# Nanobody variants against DndE

The target is the DNA sulfur modification protein DndE from Pseudomonadota.

Target sequence: MHYSKLRISADATSKLRSLRQRTGVTPNLLCRMAIMTSLEEGPLGGAAIPDEDGSEFNAYTLTGEYGALIAAFLRFVEEGQEPDPPLEDEILLDRLRGHIHRGVGTLSVRAKSPADILRLVPTSA

Starting nanobody, numbered sequentially: QLQLVESGGGLVQAGGSMRLSCAASRNVDFSVVGWHRQAPGKQRELVAKIIQETTNYADSVKGRFTISRDNTKNTVYLQMNSLKVEDTAVYYCAALRLALMALYWGQGTQVTVSS

Modelled complex:
């Protein structure tokens, strides 16, 4: 998955600002948590495509060294949907944006305090 | 370390049935698991997966294959009925542990369908 920058939805941006304020976690880390939370909920399906009217992240900040791994997770979760297009970079990025949008929404409901975030952080294997 | 081990493959006549198993070496959350296959000279393709309580199947196997899991045995199954020669492939199980940011694949089991 190759990209330089990704712009997220206005709604996700607003929720990330509020989440940062009440949890103390940076927006890039919250986005990574949002991606994982949303992938566990399954493929996006027929969900509406989010706008791109919000914050812009560069690839280094958003996915960092995990870009290839996150792409593998996206392919695993999203493949086999109708329609089932090849999950090349542009389609993967659209799906990544959608998972951020949905996942930030989920975190916004679940994470009201720093303690809530600690419960969402994975323990060592 | 988590290991996935497939079993149950082998030779079967067209129209026959076979059940594959994928056992985890330790307790694992099977909320995101699946089966893929790769025929000689072809790309790996999805066969079936479970994400939470939702199942998904490739069109080529719908109605013939059933994925299931038994969390008390840390095992995922693929029941394959009405097998066709084109189902001949190496079958791989996979588990995605998103909380650990890890994707695990088994080593694969050969399924050969003879006419």
């Amino acid at each position: 998955m190759h990209y330089s920058k990704l712009r997220i939805s206005a709604d996700a941006t607003s929720k990330l600002r509020s989440l940062r304020q009440r949890t103390g976690v940076t927006p890039n880390l919250l986005c990574r948590m949002a991606i994982m939370t949303s992938l566990e909920e399954g493929p996006l399906g027929g969900a509406a495509i989010p706008d791109e009217d919000g914050s812009e992240f560069n690839a280094y900040t958003l996915t960092g060294e995990y870009g290839a791994l996150i792409a593998a997770f996206l392919r695993f979760v999203e493949e086999g949907q109708e329609p089932d297009p090849p999950l090349e970079d542009e389609i993967l990025l659209d799906r990544l944006r959608g998972h951020i949008h949905r996942g930030v929404g989920t975190l916004s409901v679940r994470a009201k305090s720093p303690a809530d975030i600690l419960r969402l952080v994975p323990t060592s294997a | 370390q988590l290991q996935l081990v497939e079993s149950g493959g082998g030779l079967v006549q067209a129209g026959g049935s076979m059940r594959l198993s994928c056992a985890a070496s330790r307790n694992v959350d099977f909320s995101v698991v699946g089966w893929h296959r790769q025929a000689p000279g072809k790309q790996r393709e999805l066969v079936a997966k479970i994400i939470q309580e939702t199942t998904n199947y490739a069109d080529s196997v719908k109605g013939r294959f059933t994925i299931s899991r038994d969390n008390t045995k840390n095992t995922v199954y693929l029941q394959m009925n009405s097998l066709k020669v084109e189902d001949t492939a190496v079958y791989y199980c996979a588990a995605l542990r998103l909380a650990l940011m890890a994707l695990y694949w088994g080593q694969g089991t050969q399924v050969t369908v003879s006419s």

All structures and binding effects described here are computed, not measured.

## 1. G34P

Following G34P, the complex shows impaired predicted binding. Gly34 in CDR1 only grazes the target's Phe76, and the variant cannot be placed reliably. Proline may distort the backbone at this position.

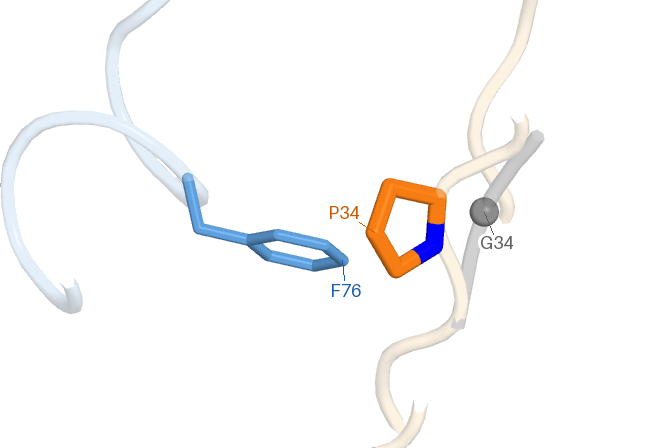
G34P overlaid on the earlier pose near target Phe76, with the old residue gray, the new orange and the target blue. The close-ups each come from a single predicted structure, whose polar contacts are dashed; the text goes by what most predictions agree on, which may be fewer bonds.

## 2. I51F/A99R

After I51F/A99R, predicted affinity is lower. Ile51 in CDR2 originally rests against target Gly42 and Val77, and Ala99 in CDR3 against target Pro122. The new binding mode is uncertain, and this variant alone cannot separate the edits.

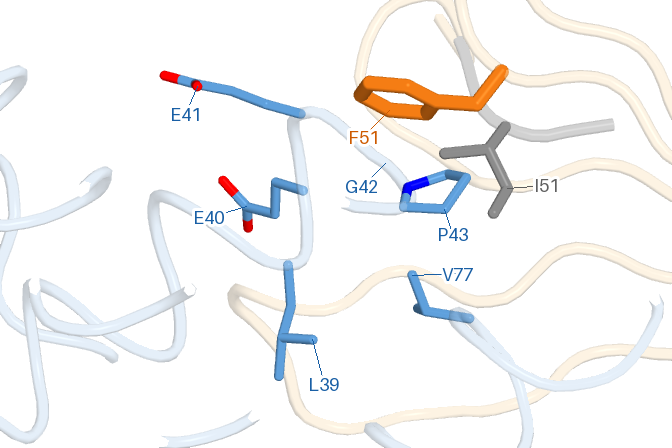
I51F beside target Gly42, Pro43 and Val77.

## 3. A99R

In prediction, the A99R variant looks like a better binder than the running best, and replaces it. Arg99 trades alanine's contact with target Pro122 for a salt bridge to Glu40 and a hydrogen bond to the Leu120 backbone. These apparently outweigh the lost contact between binder Leu103 and target Phe76. The comparison also implicates Phe51 in the previous decline.

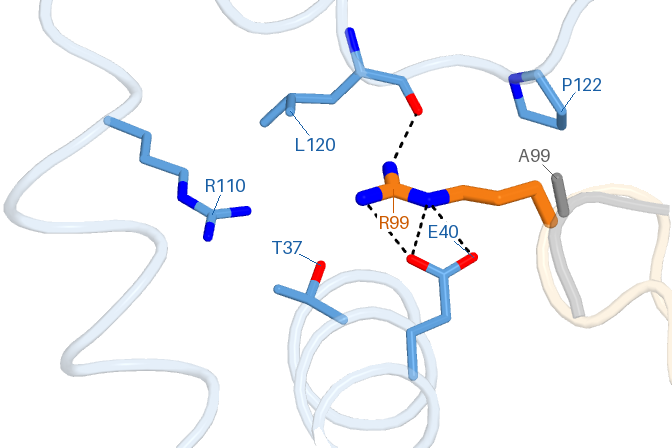
A99R with target Glu40, Leu120 and Pro122.

## 4. R99S

Our model estimates that R99S greatly diminishes binding. No dependable pose emerges, but a short, neutral serine is unlikely to reproduce arginine's bonds to target Glu40 and Leu120.

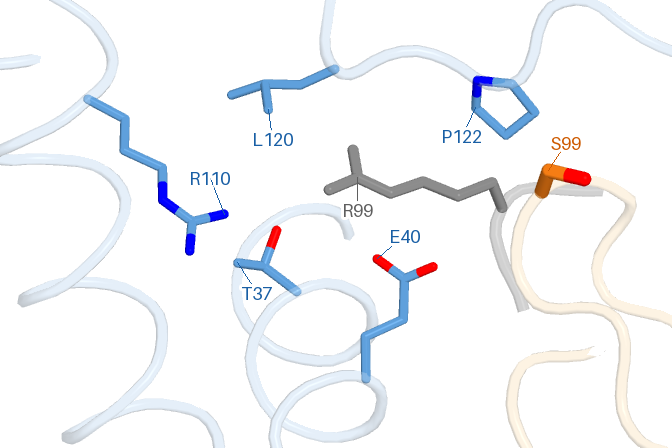
R99S with target Glu40, Leu120 and Pro122.

## 5. R26F/R97L

The binder is modified through R26F/R97L, and its predicted affinity falls sharply. Neither Arg26 in CDR1 nor Arg97 in CDR3 touches the target consistently, and the variant's pose is unresolved, so contacts do not explain the loss. Their positive charge may suit this glutamate-rich site.

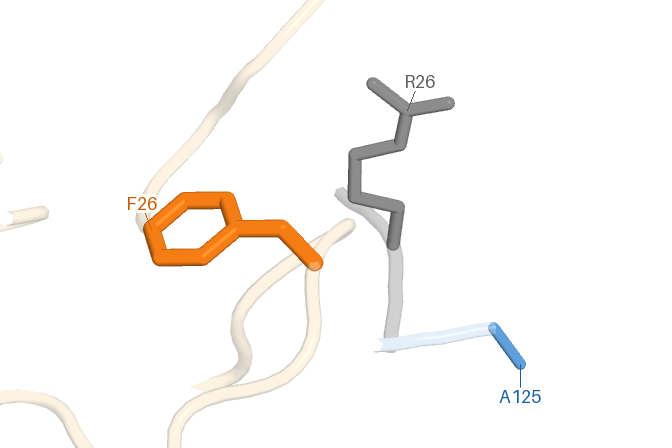
R26F near target Ala125.

## 6. R97D/R99Y

Following R97D/R99Y, predicted binding is severely impaired, with no settled pose. Tyr99 cannot keep the salt bridge to target Glu40, and Asp97 reverses a nearby CDR3 charge. Either edit could be responsible.

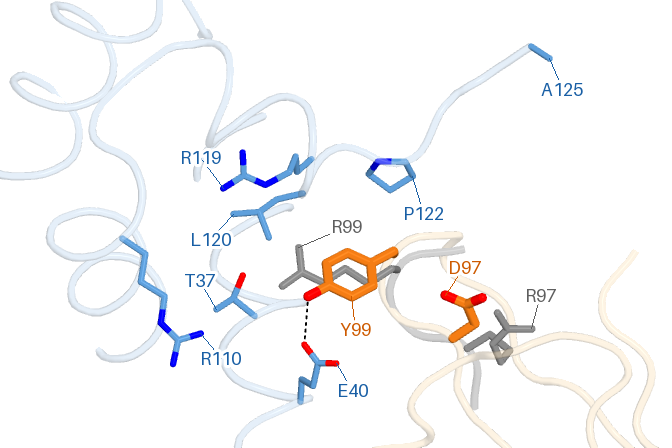
R97D/R99Y with target Glu40, Leu120 and Ala125.

## 7. R26E/K49H

After R26E/K49H, expected affinity is far lower. In the running best, Lys49 in CDR2 hydrogen-bonds to the target backbone at Phe76, Val77 and Glu79, where a helix ends. Histidine probably lacks the reach and charge for this, although the pose is uncertain and Glu26 in CDR1 may contribute.

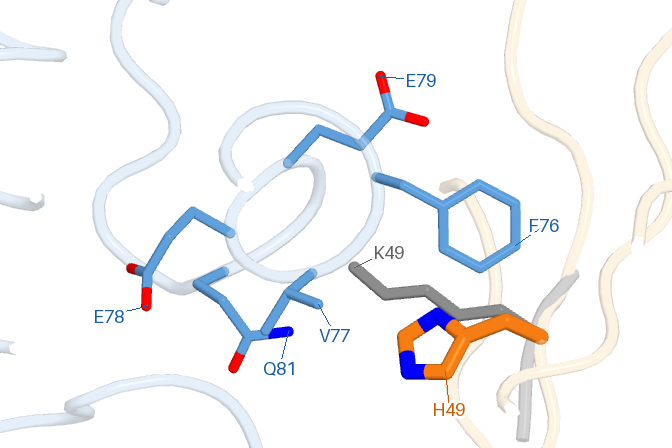
K49H overlaid on the earlier pose near target Phe76, Val77 and Glu79.

## 8. I51Q

As modelled, the I51Q variant looks like a far better binder and becomes the running best, retaining A99R. Where Ile51 leans on target Val77, Gln51 hydrogen-bonds to the target's Leu39 backbone. An amide can satisfy an exposed backbone group, which may explain its advantage over isoleucine and phenylalanine.

Elsewhere, binder Ser31, Lys49 and Gln52 gain contacts with target Glu40, Phe76 and Glu41, respectively. Binder Arg99 and Met101 cease packing against target Glu40 and Met36.

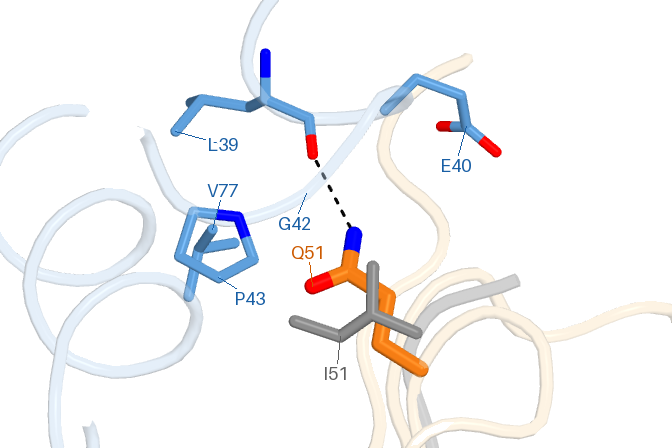
I51Q with target Leu39, Gly42 and Val77.

## 9. M101Y

Our model estimates that M101Y leaves binding essentially unchanged. Both CDR3 side chains lie against target Tyr66, Leu69 and Phe73, with tyrosine exchanging Pro122 for Met36. This hydrophobic patch seems to accept either, and the binder keeps Met101.

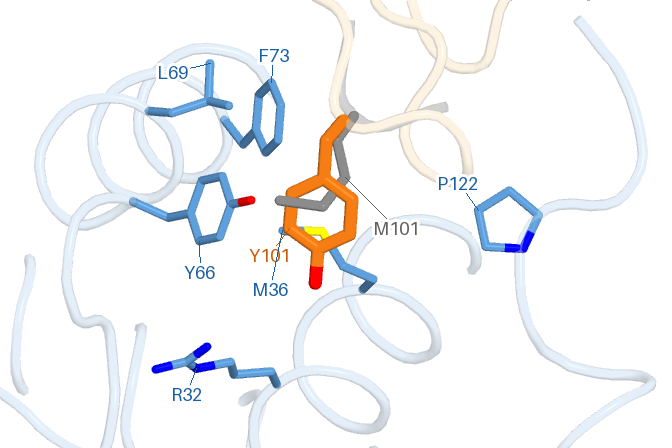
M101Y among target Met36, Tyr66, Leu69 and Phe73.

## 10. V32W

With V32W, the binder's predicted affinity falls steeply. Trp32 in CDR1 keeps valine's contact with target Phe76 and adds Leu39, Gly42, Pro43 and Val77. However, binder Gln51 shifts its hydrogen bond from target Leu39 to Glu40, and binder Gln52 loses its hold on Glu40 and Glu41. The large ring appears to crowd out CDR2.

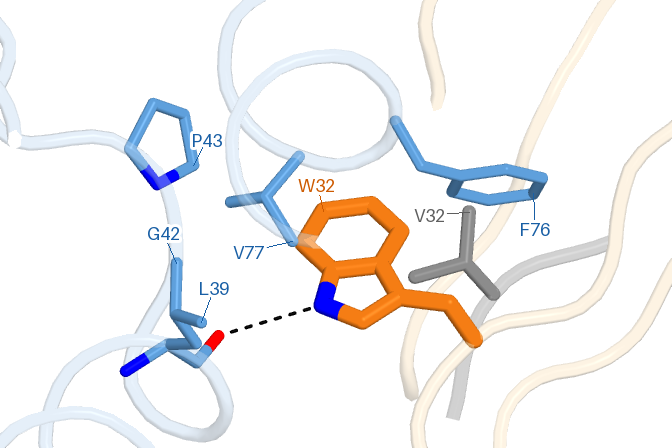
V32W with target Leu39, Phe76 and Val77.

## 11. K49I

Following K49I, the modelled complex shows greatly impaired binding and no reliable geometry. Isoleucine's side chain cannot donate hydrogen bonds, so the backbone carbonyls at the end of the target helix presumably lose their partner.

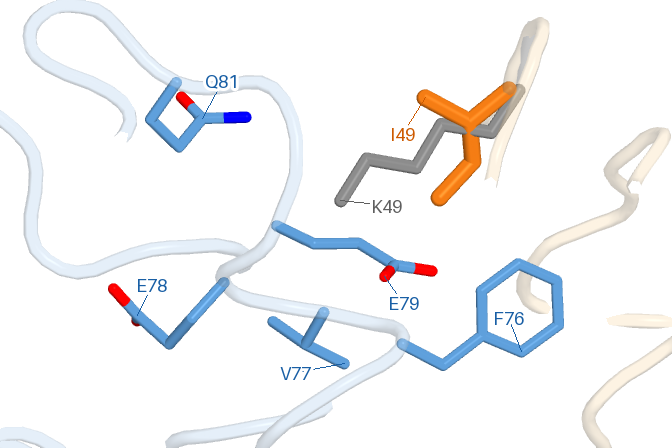
K49I overlaid on the earlier pose near target Phe76, Val77 and Glu79.

## 12. L96Y

After L96Y, computed affinity is much lower. Leu96 in CDR3 nestles against target Phe73 and Phe76. The variant cannot be positioned with confidence, perhaps because tyrosine is too large and polar for that space.

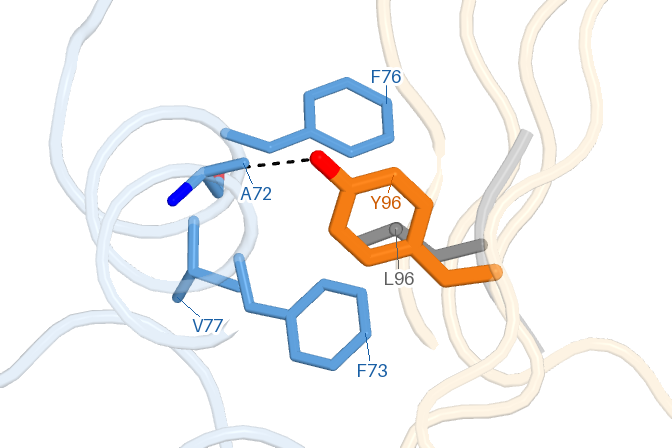
L96Y beside target Phe73 and Phe76.

## 13. Y104E

The Y104E variant is predicted to be a worse binder than the running best. Tyr104 in CDR3 only brushes target Ala125, glutamate finds no lasting partner, and binder Met101 loses target Pro122. Added negative charge may be unfavorable near an acidic site.

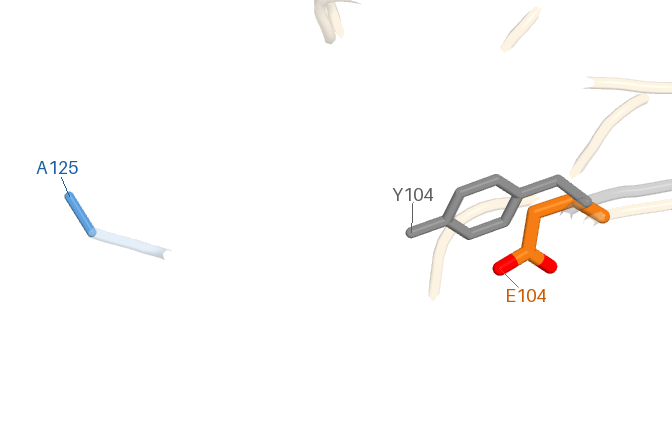
Y104E near target Ala125.

## 14. L98S/L100K

Our model estimates that L98S/L100K strongly diminishes binding. Leu98 in CDR3 covers target Met36, Leu39, Glu40 and Phe73, whereas serine reaches only Glu40. Binder Lys100 keeps leucine's contact with target Thr123 but exchanges Ala125 for Ser124. Target Glu40 regains its salt bridge with binder Arg99 and loses its bond to Ser31. Lost hydrophobic packing is a plausible cause, though neither edit is isolated.

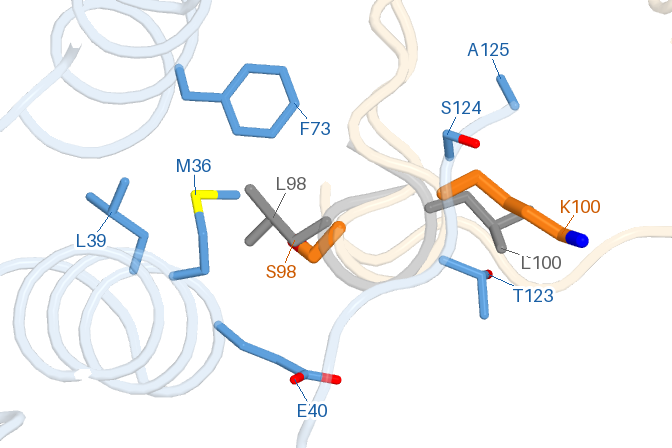
L98S/L100K with target Met36, Glu40, Phe73 and Thr123.

## 15. Q52K/L100A

The binder is modified through Q52K/L100A, and its predicted affinity rises, so both edits join the running best. Lys52 in CDR2 stays against target Glu41 but gives up glutamine's bond to the Glu40 backbone. Ala100 in CDR3 keeps target Ala125 and releases Thr123. Framework Asp59 also no longer sits near the like-charged target Glu82. Better charge matching may underlie the gain, but neither edit can be credited alone.

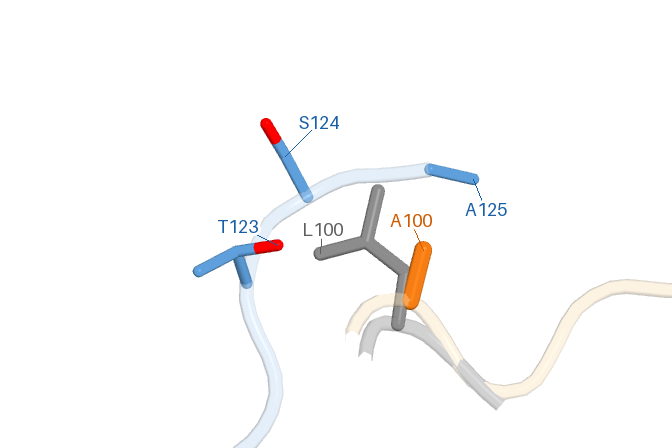
L100A beside target Thr123, Ser124 and Ala125.

## 16. K49N

Following K49N, predicted binding is heavily impaired and the pose is undetermined. Asparagine can donate hydrogen bonds but is short and neutral. Together with the isoleucine and histidine variants, this suggests that the target's helix end needs lysine's length, its charge or both.

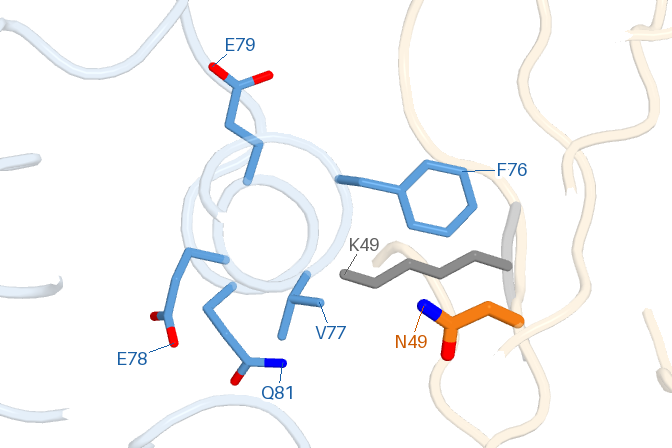
K49N near target Phe76, Val77 and Glu79.

## 17. L98N

After L98N, predicted affinity is lower. Asn98 hydrogen-bonds to the target's Met36 backbone and keeps leucine's partners except Leu39. Among other shifts, binder Ser31 and Met101 lose target Glu40 and Phe73, and binder Asp59 again approaches target Glu82. The new bond seemingly does not repay placing a polar group on a largely hydrophobic patch.

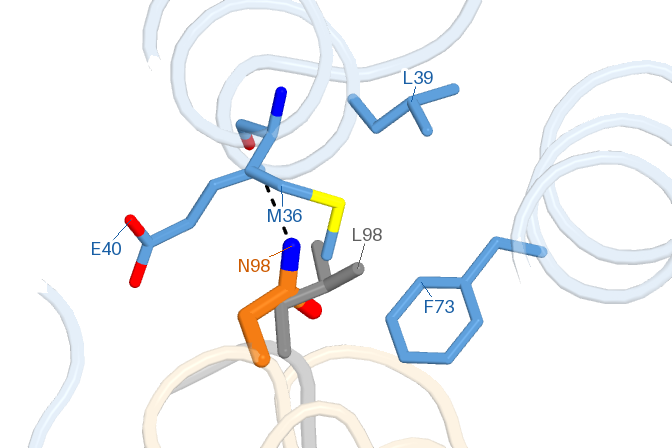
L98N with target Met36, Leu39, Glu40 and Phe73.

## 18. Y104F

In prediction, the Y104F variant looks neither better nor worse than the running best, which keeps Tyr104. Either ring just skims target Ala125, so the hydroxyl seems dispensable. Binder Asp59 nears target Glu82 without evident cost, suggesting that this repulsion is minor.

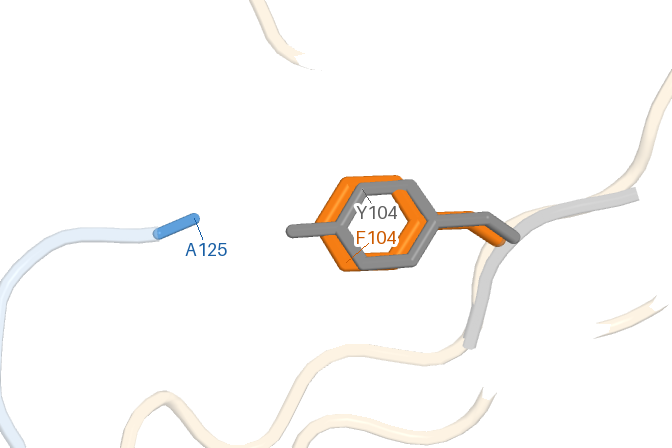
Y104F near target Ala125.

## What the predictions favor

The overall best design carries I51Q/Q52K/A99R/L100A. It has a confidently modelled interface and is predicted to bind far better than the start.

Final sequence: QLQLVESGGGLVQAGGSMRLSCAASRNVDFSVVGWHRQAPGKQRELVAKIQKETTNYADSVKGRFTISRDNTKNTVYLQMNSLKVEDTAVYYCAALRLRAMALYWGQGTQVTVSS

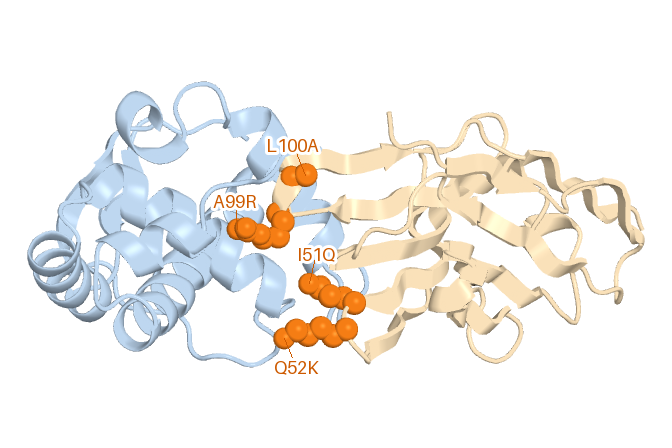
The final complex, with the target pale blue, the binder pale orange and the side chains of I51Q/Q52K/A99R/L100A as orange spheres.

The predictions favor a closely fitted hydrophobic surface over target Phe73, Phe76 and their neighbors. The binder supplies it chiefly through a small Val32, aliphatic Leu96 and Leu98, and methionine or tyrosine at position 101.

Around this core, they favor long polar side chains that reach the target's backbone: binder Lys49 at the helix end, Gln51 at target Leu39, and Arg99 near the target's C terminus. In the final model, Arg99 bonds to the backbone of target Arg119 and Thr123, so its earlier salt bridge may not be essential. Binder Lys52 and Ala100 are favored as a pair, and position 104 accepts tyrosine or phenylalanine.

The predictions disfavor large rings at binder positions 32, 51 and 96, proline at 34, small polar residues at 98, and the replacements tried for Lys49 and Arg99. Every variant that makes the binder's net charge more negative is also predicted to bind less well.